# Substitutions in a minibinder against a DUF4489 domain

The target was a DUF4489 domain-containing protein from Bacillota.

Target sequence: MDRVRIDTTNLKRPVVKLDFSSLIIFEAEDEEGGEHEVEVNLLFKLIRISKGEKEVIRCWSYLYEIDVENNINELEVEMKQPFTVTFCDKPCSTVCEYIMVVEGIDFEGEFDELRVVYPTLTAIAQSHC

Starting binder sequence: GLYLKYDPEKEKLSFRADEPPDELIIKKKKNELIVKYITEDNTYIADGLKKDIYVYVKRTKNGVETNYTIKI

All structures and binding effects described here were computed, not measured.

## S14→T and P21→M

The S14→T, P21→M variant was predicted to bind far more weakly than the starting design. Binder strand residue S14 had grazed target G104 and I105, while loop residue P21 lay lightly against a mostly nonpolar patch including target V102 and P119. The binder shifted pose, leaving neither replacement a steady contact. Such faint original contacts did not explain the loss.

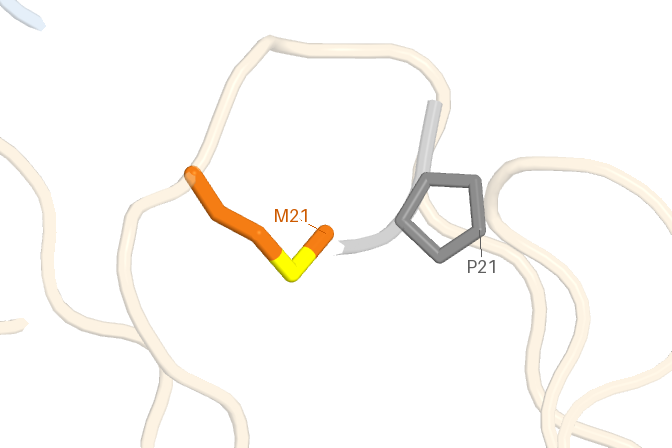
P21→M, with the old binder overlaid on the new pose and no target residue near enough to draw; close-ups show old side chains gray, new ones orange and target residues blue. The close-ups each come from a single predicted structure, whose polar contacts are dashed; a bond that most other predictions lack is treated as absent in the text.

## I25→T

With I25→T, predicted affinity increased relative to the starting design. Both side chains packed against target R115 from the binder's third strand, but threonine's hydroxyl may have better suited that charged neighbor. Elsewhere, binder P21 settled against target V102, and binder A17 and Y37 gained hydrogen bonds to target E103 and V102, respectively, although binder K12 stopped packing against target E108. This design became the current lead.

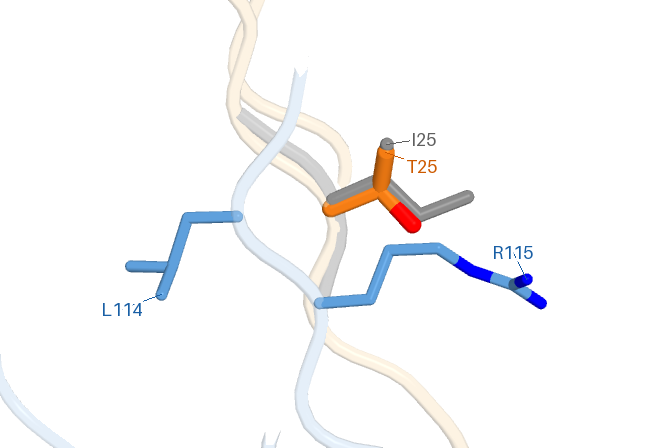
I25→T beside target L114 and R115.

## E11→W and P20→R

Introduced together, E11→W and P20→R severely compromised predicted affinity. Tryptophan removed a like-charge pairing with target E110 but only brushed target F107 and G109. In the binder loop, P20 had rested on target I99, whereas arginine lay against target M1 and D2. Binder A17 and D18 found new contacts, but the three gained with T25 disappeared, suggesting an unfavorable loop rearrangement.

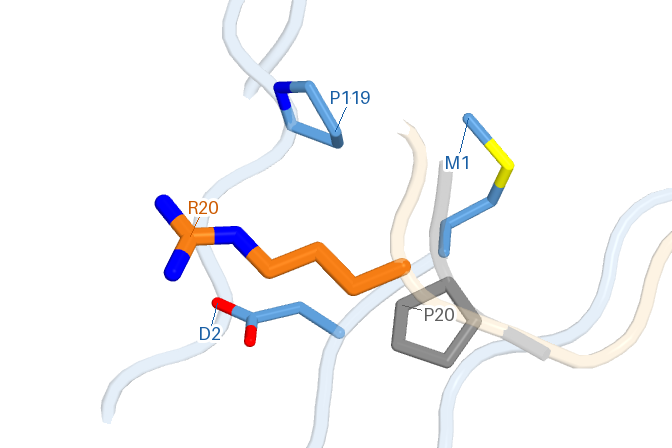
P20→R near target M1, D2 and P119, with the old binder overlaid on the new pose.

## K29→R

When K29→R was introduced, modelled binding stayed about the same. Arginine, at the end of the third strand, kept the salt bridge to target D112 and added others to target D30 and E110. Exposed ion pairs compete with water, which may explain why they brought no gain. The current lead kept lysine.

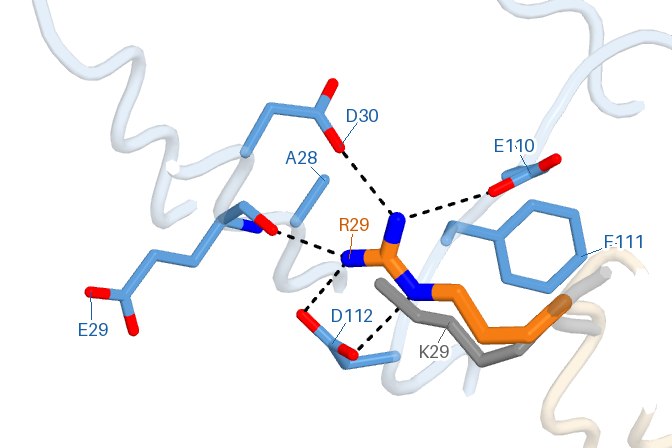
K29→R among target E29, D30, E110, F111 and D112.

## F15→T and Y37→V

Predicted affinity following F15→T and Y37→V was much lower, and no reliable complex emerged. Binder F15 had covered target E103, G104 and F107 from the second strand, while Y37, on the fourth, had hydrogen-bonded to the backbone of target V102. Threonine offered less covering surface and valine no hydroxyl, so either could have been responsible.

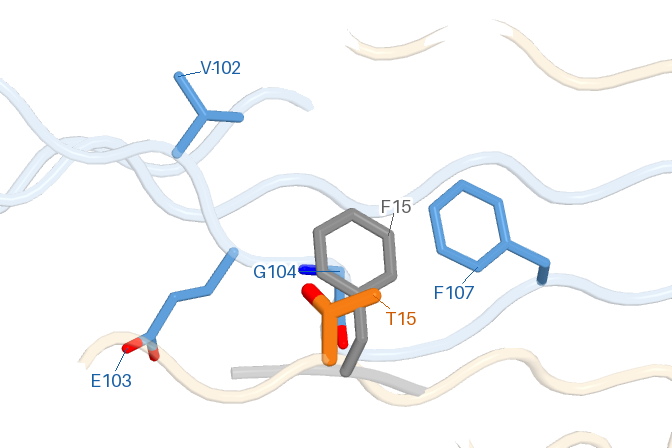
F15→T overlaid on the earlier pose, near target V102, E103, G104 and F107.

## K30→P

The K30→P variant was a far weaker predicted binder than the current lead. The backbone of this binder loop residue had hydrogen-bonded to target E110. With proline, the contact vanished and the pose changed, plausibly because proline has no amide hydrogen and restricts how a loop turns.

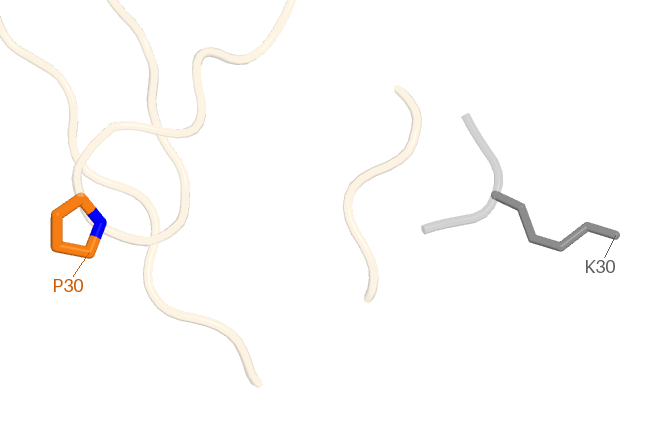
K30→P, with the old binder overlaid on the new pose and no target residue in range.

## K28→P

With K28→P, computed affinity decreased sharply, and the binder's placement became uncertain. K28 had paired backbone to backbone with target F111, hydrogen-bonded to the backbone of target G109, and packed against target F107 and F111. Proline probably disrupted the strand pairing as well as removing the long side chain.

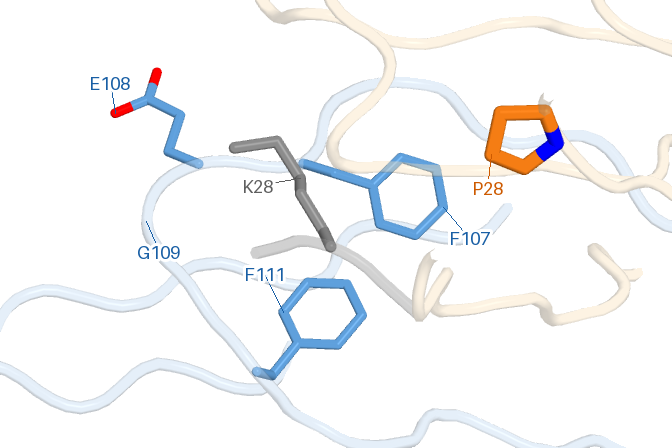
K28→P overlaid on the earlier pose, near target F107, G109 and F111.

## L24→M and K30→Y

Together, L24→M and K30→Y greatly compromised modelled affinity. Methionine kept the binder strand's backbone bond to target V116 but lost leucine's packing there, while tyrosine only skimmed target E110, without the former hydrogen bond. Binder A17, P21 and K28 also lost contacts. Both ends of the strand seemed to loosen, though neither substitution could be singled out.

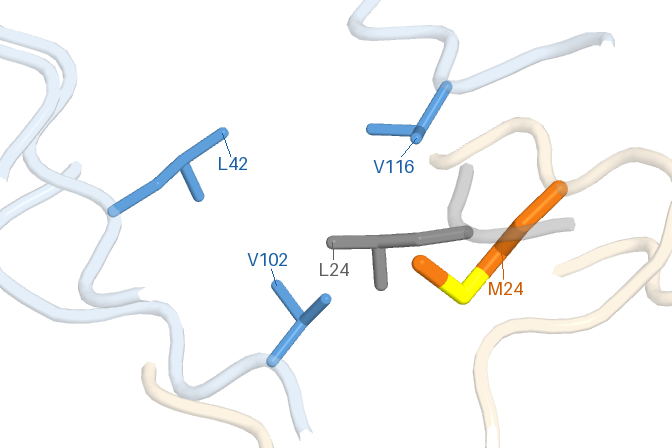
L24→M beside target L42, V102 and V116.

## T25→N

On introducing T25→N, binding was expected to stay about the same. Asparagine packed against target R115 as threonine had, consistent with a small polar residue sufficing here. The current lead retained T25.

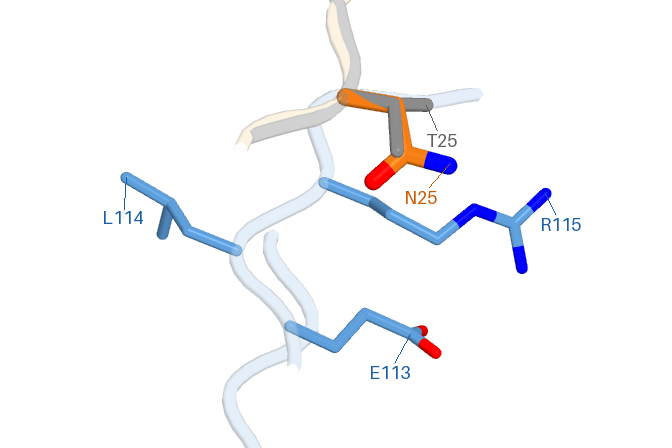
T25→N beside target E113, L114 and R115.

## P21→L

Computed affinity following P21→L was far lower, with no dependable binding arrangement. Binder P21 had packed against target V102, a seemingly suitable partner for leucine. Losing proline's rigidity may have mattered, but the contacts did not establish a cause.

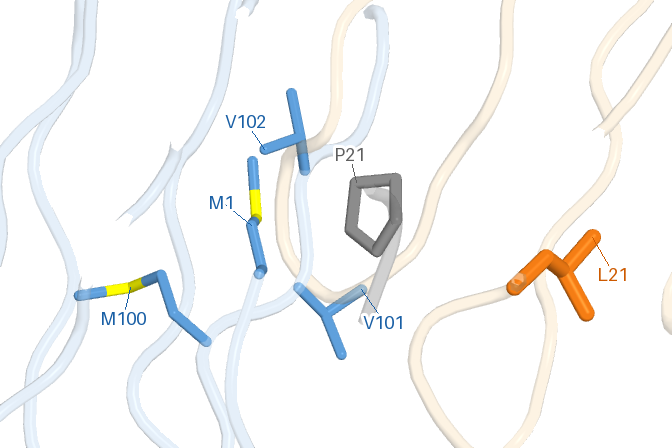
P21→L overlaid on the earlier pose, near target M1, M100, V101 and V102.

## F15→W and I26→Q

The F15→W, I26→Q variant was predicted to be a much weaker binder and could not be placed reliably. Both original binder residues had packed against target F107, with I26 also meeting target F111 and L114. Tryptophan may have crowded this hydrophobic cluster, or glutamine's polar amide may have been costly to bury.

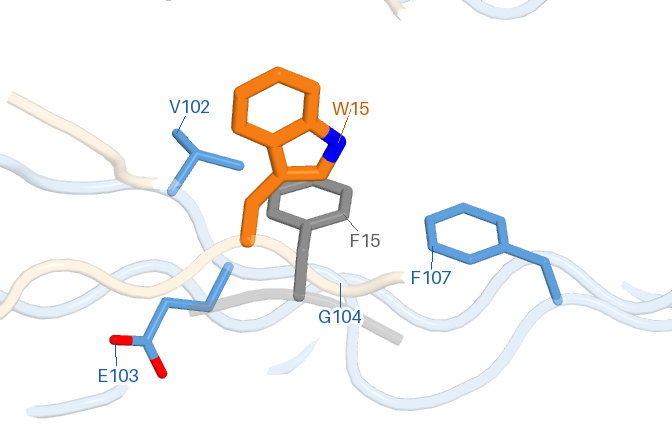
F15→W overlaid on the earlier pose, near target V102, E103, G104 and F107.

## T25→L and K27→L

With T25→L and K27→L, predicted affinity fell steeply, leaving no trustworthy pose. Binder T25 and K27 shared one face of the third strand, against target R115 and D112, respectively. Two leucines were probably a poor match for this charged surface, though their effects were not separated.

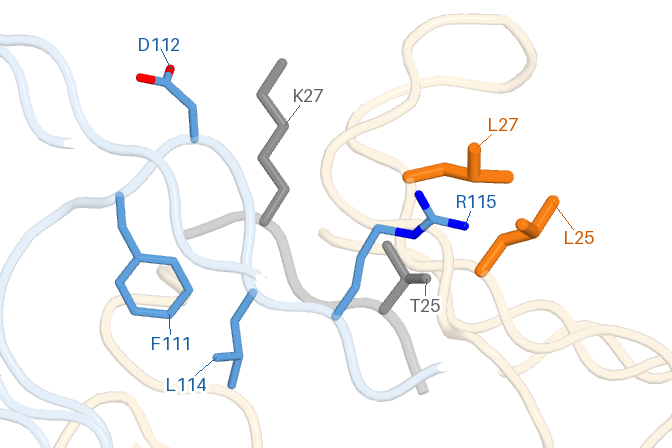
T25→L and K27→L overlaid on the earlier pose, near target D112, L114 and R115.

## D22→K

Introduced at the start of the binder's third strand, D22→K conserved predicted affinity. Both residues made only glancing contacts around target V116, Y118 and P119, and neither formed a salt bridge, which may explain the tolerance of charge reversal. The current lead kept D22.

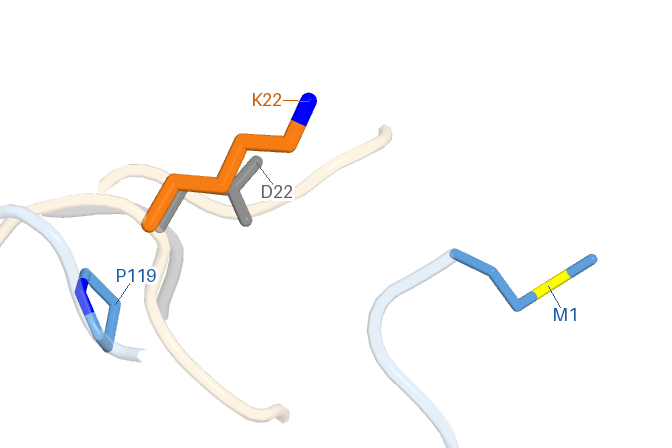
D22→K near target M1 and P119.

## P21→V

When P21→V was introduced, modelled binding remained about level. Valine preserved the packing against target V102, reached target P119 and formed a backbone hydrogen bond with target M100, while binder A17 lost its bond to target E103. Proline was thus replaceable, although the current lead retained it.

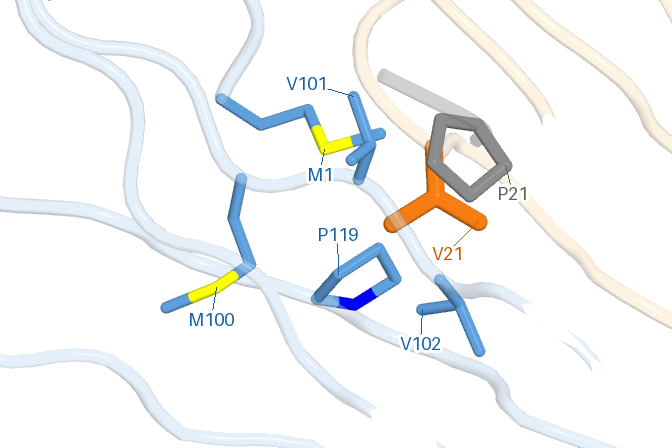
P21→V among target M1, M100, V102 and P119.

## L13→F and I53→G

Predicted affinity following L13→F and I53→G was higher, and this design became the current lead. F13 kept leucine's packing and backbone bond with target F107 and added a backbone bond with target D106. Binder S14 also bonded to D106, and binder K12 regained its packing on target E108, while binder A17 and K27 lost contacts. The second strand appeared to pair more fully. Loop position 53 had no steady target contact before or after, but an indirect contribution remained possible.

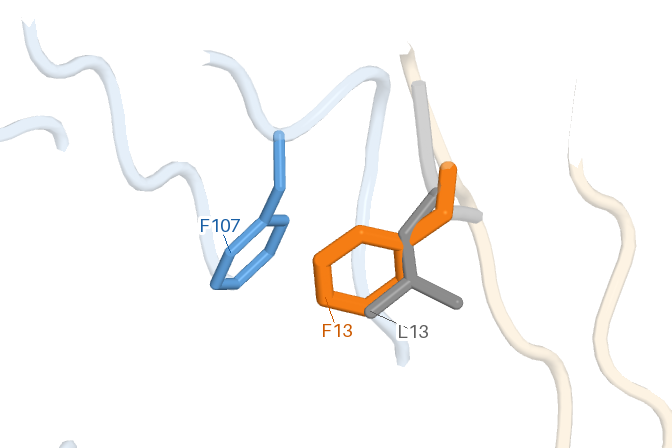
L13→F beside target F107.

## L24→H and K28→R

The L24→H, K28→R variant was a far weaker computed binder than the current lead, with no well-defined pose. Binder L24 had packed against target V102 and V116, a nonpolar setting probably unsuited to histidine. Arginine preserved the charge of binder K28 but perhaps not its fit against target G109 and F111.

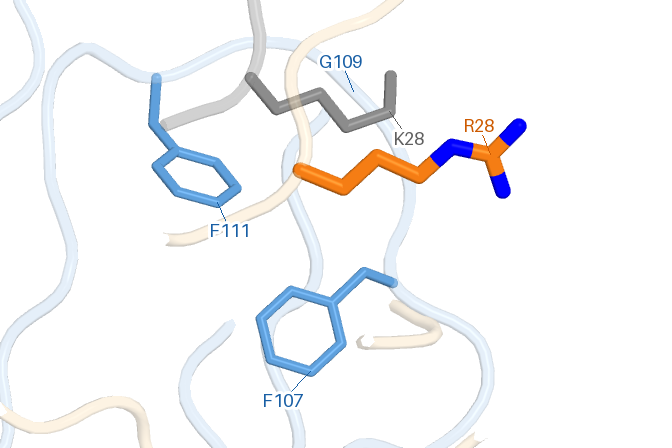
K28→R overlaid on the earlier pose, near target F107, G109 and F111.

## E23→Y

With E23→Y, predicted affinity decreased. On the binder's third strand, glutamate had formed a salt bridge with target R115 and packed against target V117. Tyrosine packed against both and hydrogen-bonded to R115, but apparently could not replace the charge pairing. Binder D22 also approached the like-charged target D2, while binder E40 moved away from it.

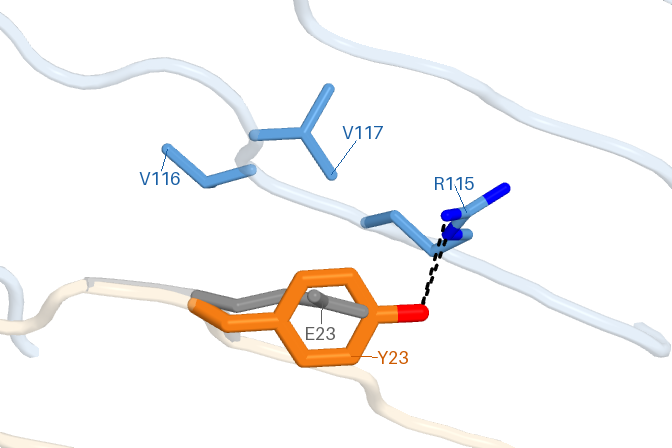
E23→Y beside target R115, V116 and V117.

## D7→N and P21→F

Introduced together, D7→N and P21→F improved predicted affinity, and both were kept. Position 7, on the binder's first strand, had no steady target contact in either form. Where P21 had packed only against target V102, phenylalanine also engaged target M1, V116 and P119. Binder K12 gained a salt bridge with target D106, and binder K27 and K28 added packing, although binder F13 lost its contacts with target D106 and F107. Fuller coverage of the nonpolar patch was a plausible cause, but D7→N could have contributed.

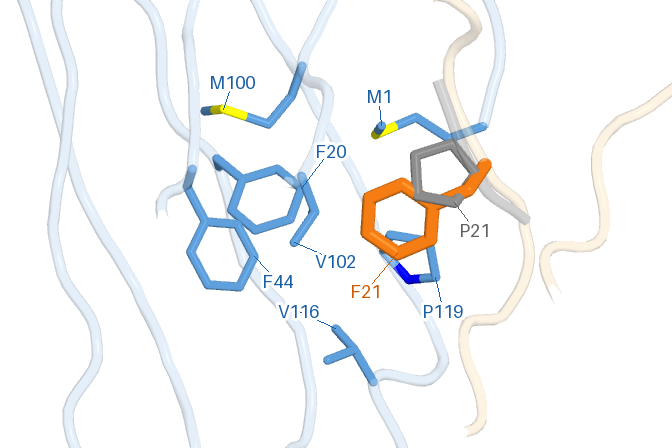
P21→F among target M1, F20, F44, M100, V102, V116 and P119.

## The resulting design

The best design overall combined D7→N, L13→F, P21→F, I25→T and I53→G. It was predicted to bind far better than the starting design, with a confidently modelled interface.

Final binder sequence: GLYLKYNPEKEKFSFRADEPFDELTIKKKKNELIVKYITEDNTYIADGLKKDGYVYVKRTKNGVETNYTIKI

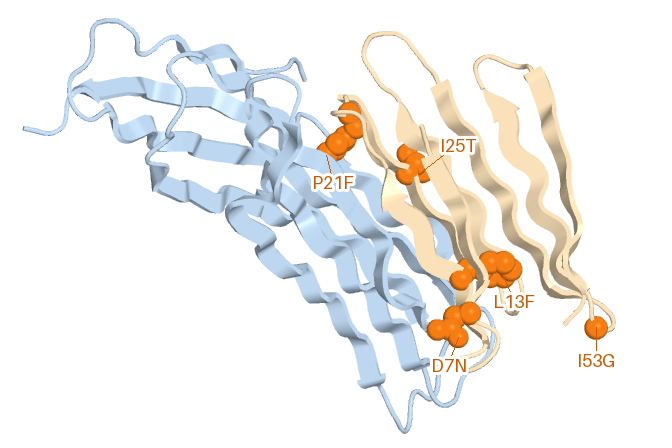
The final complex, with the target pale blue, the binder pale orange and the substituted side chains as orange spheres.

## What the target asked of a binder

The predictions favored backbone pairing along two target segments: binder F15 with target G104, and binder L24, I26 and K28 with target V116, L114 and F111, respectively. Around target F107 and F111, they favored binder F15, I26 and the long side chain of K28. Around target V102 and V116, they favored binder L24 and F21. Hydrophobicity alone did not suffice at position 21, where valine matched proline but leucine fared far worse.

On the charged face, the predictions favored a small polar residue at binder position 25 and glutamate at 23, both beside target R115, with lysine at 27 beside target D112. Binder K12 complemented target D106 and E108. Position 22 tolerated either charge, and position 29 either lysine or arginine.

The predictions disfavored proline at binder positions 28 and 30 and tyrosine at 23. Changes to binder F15, P20, L24 or I26 also accompanied large predicted losses, though always alongside a second substitution.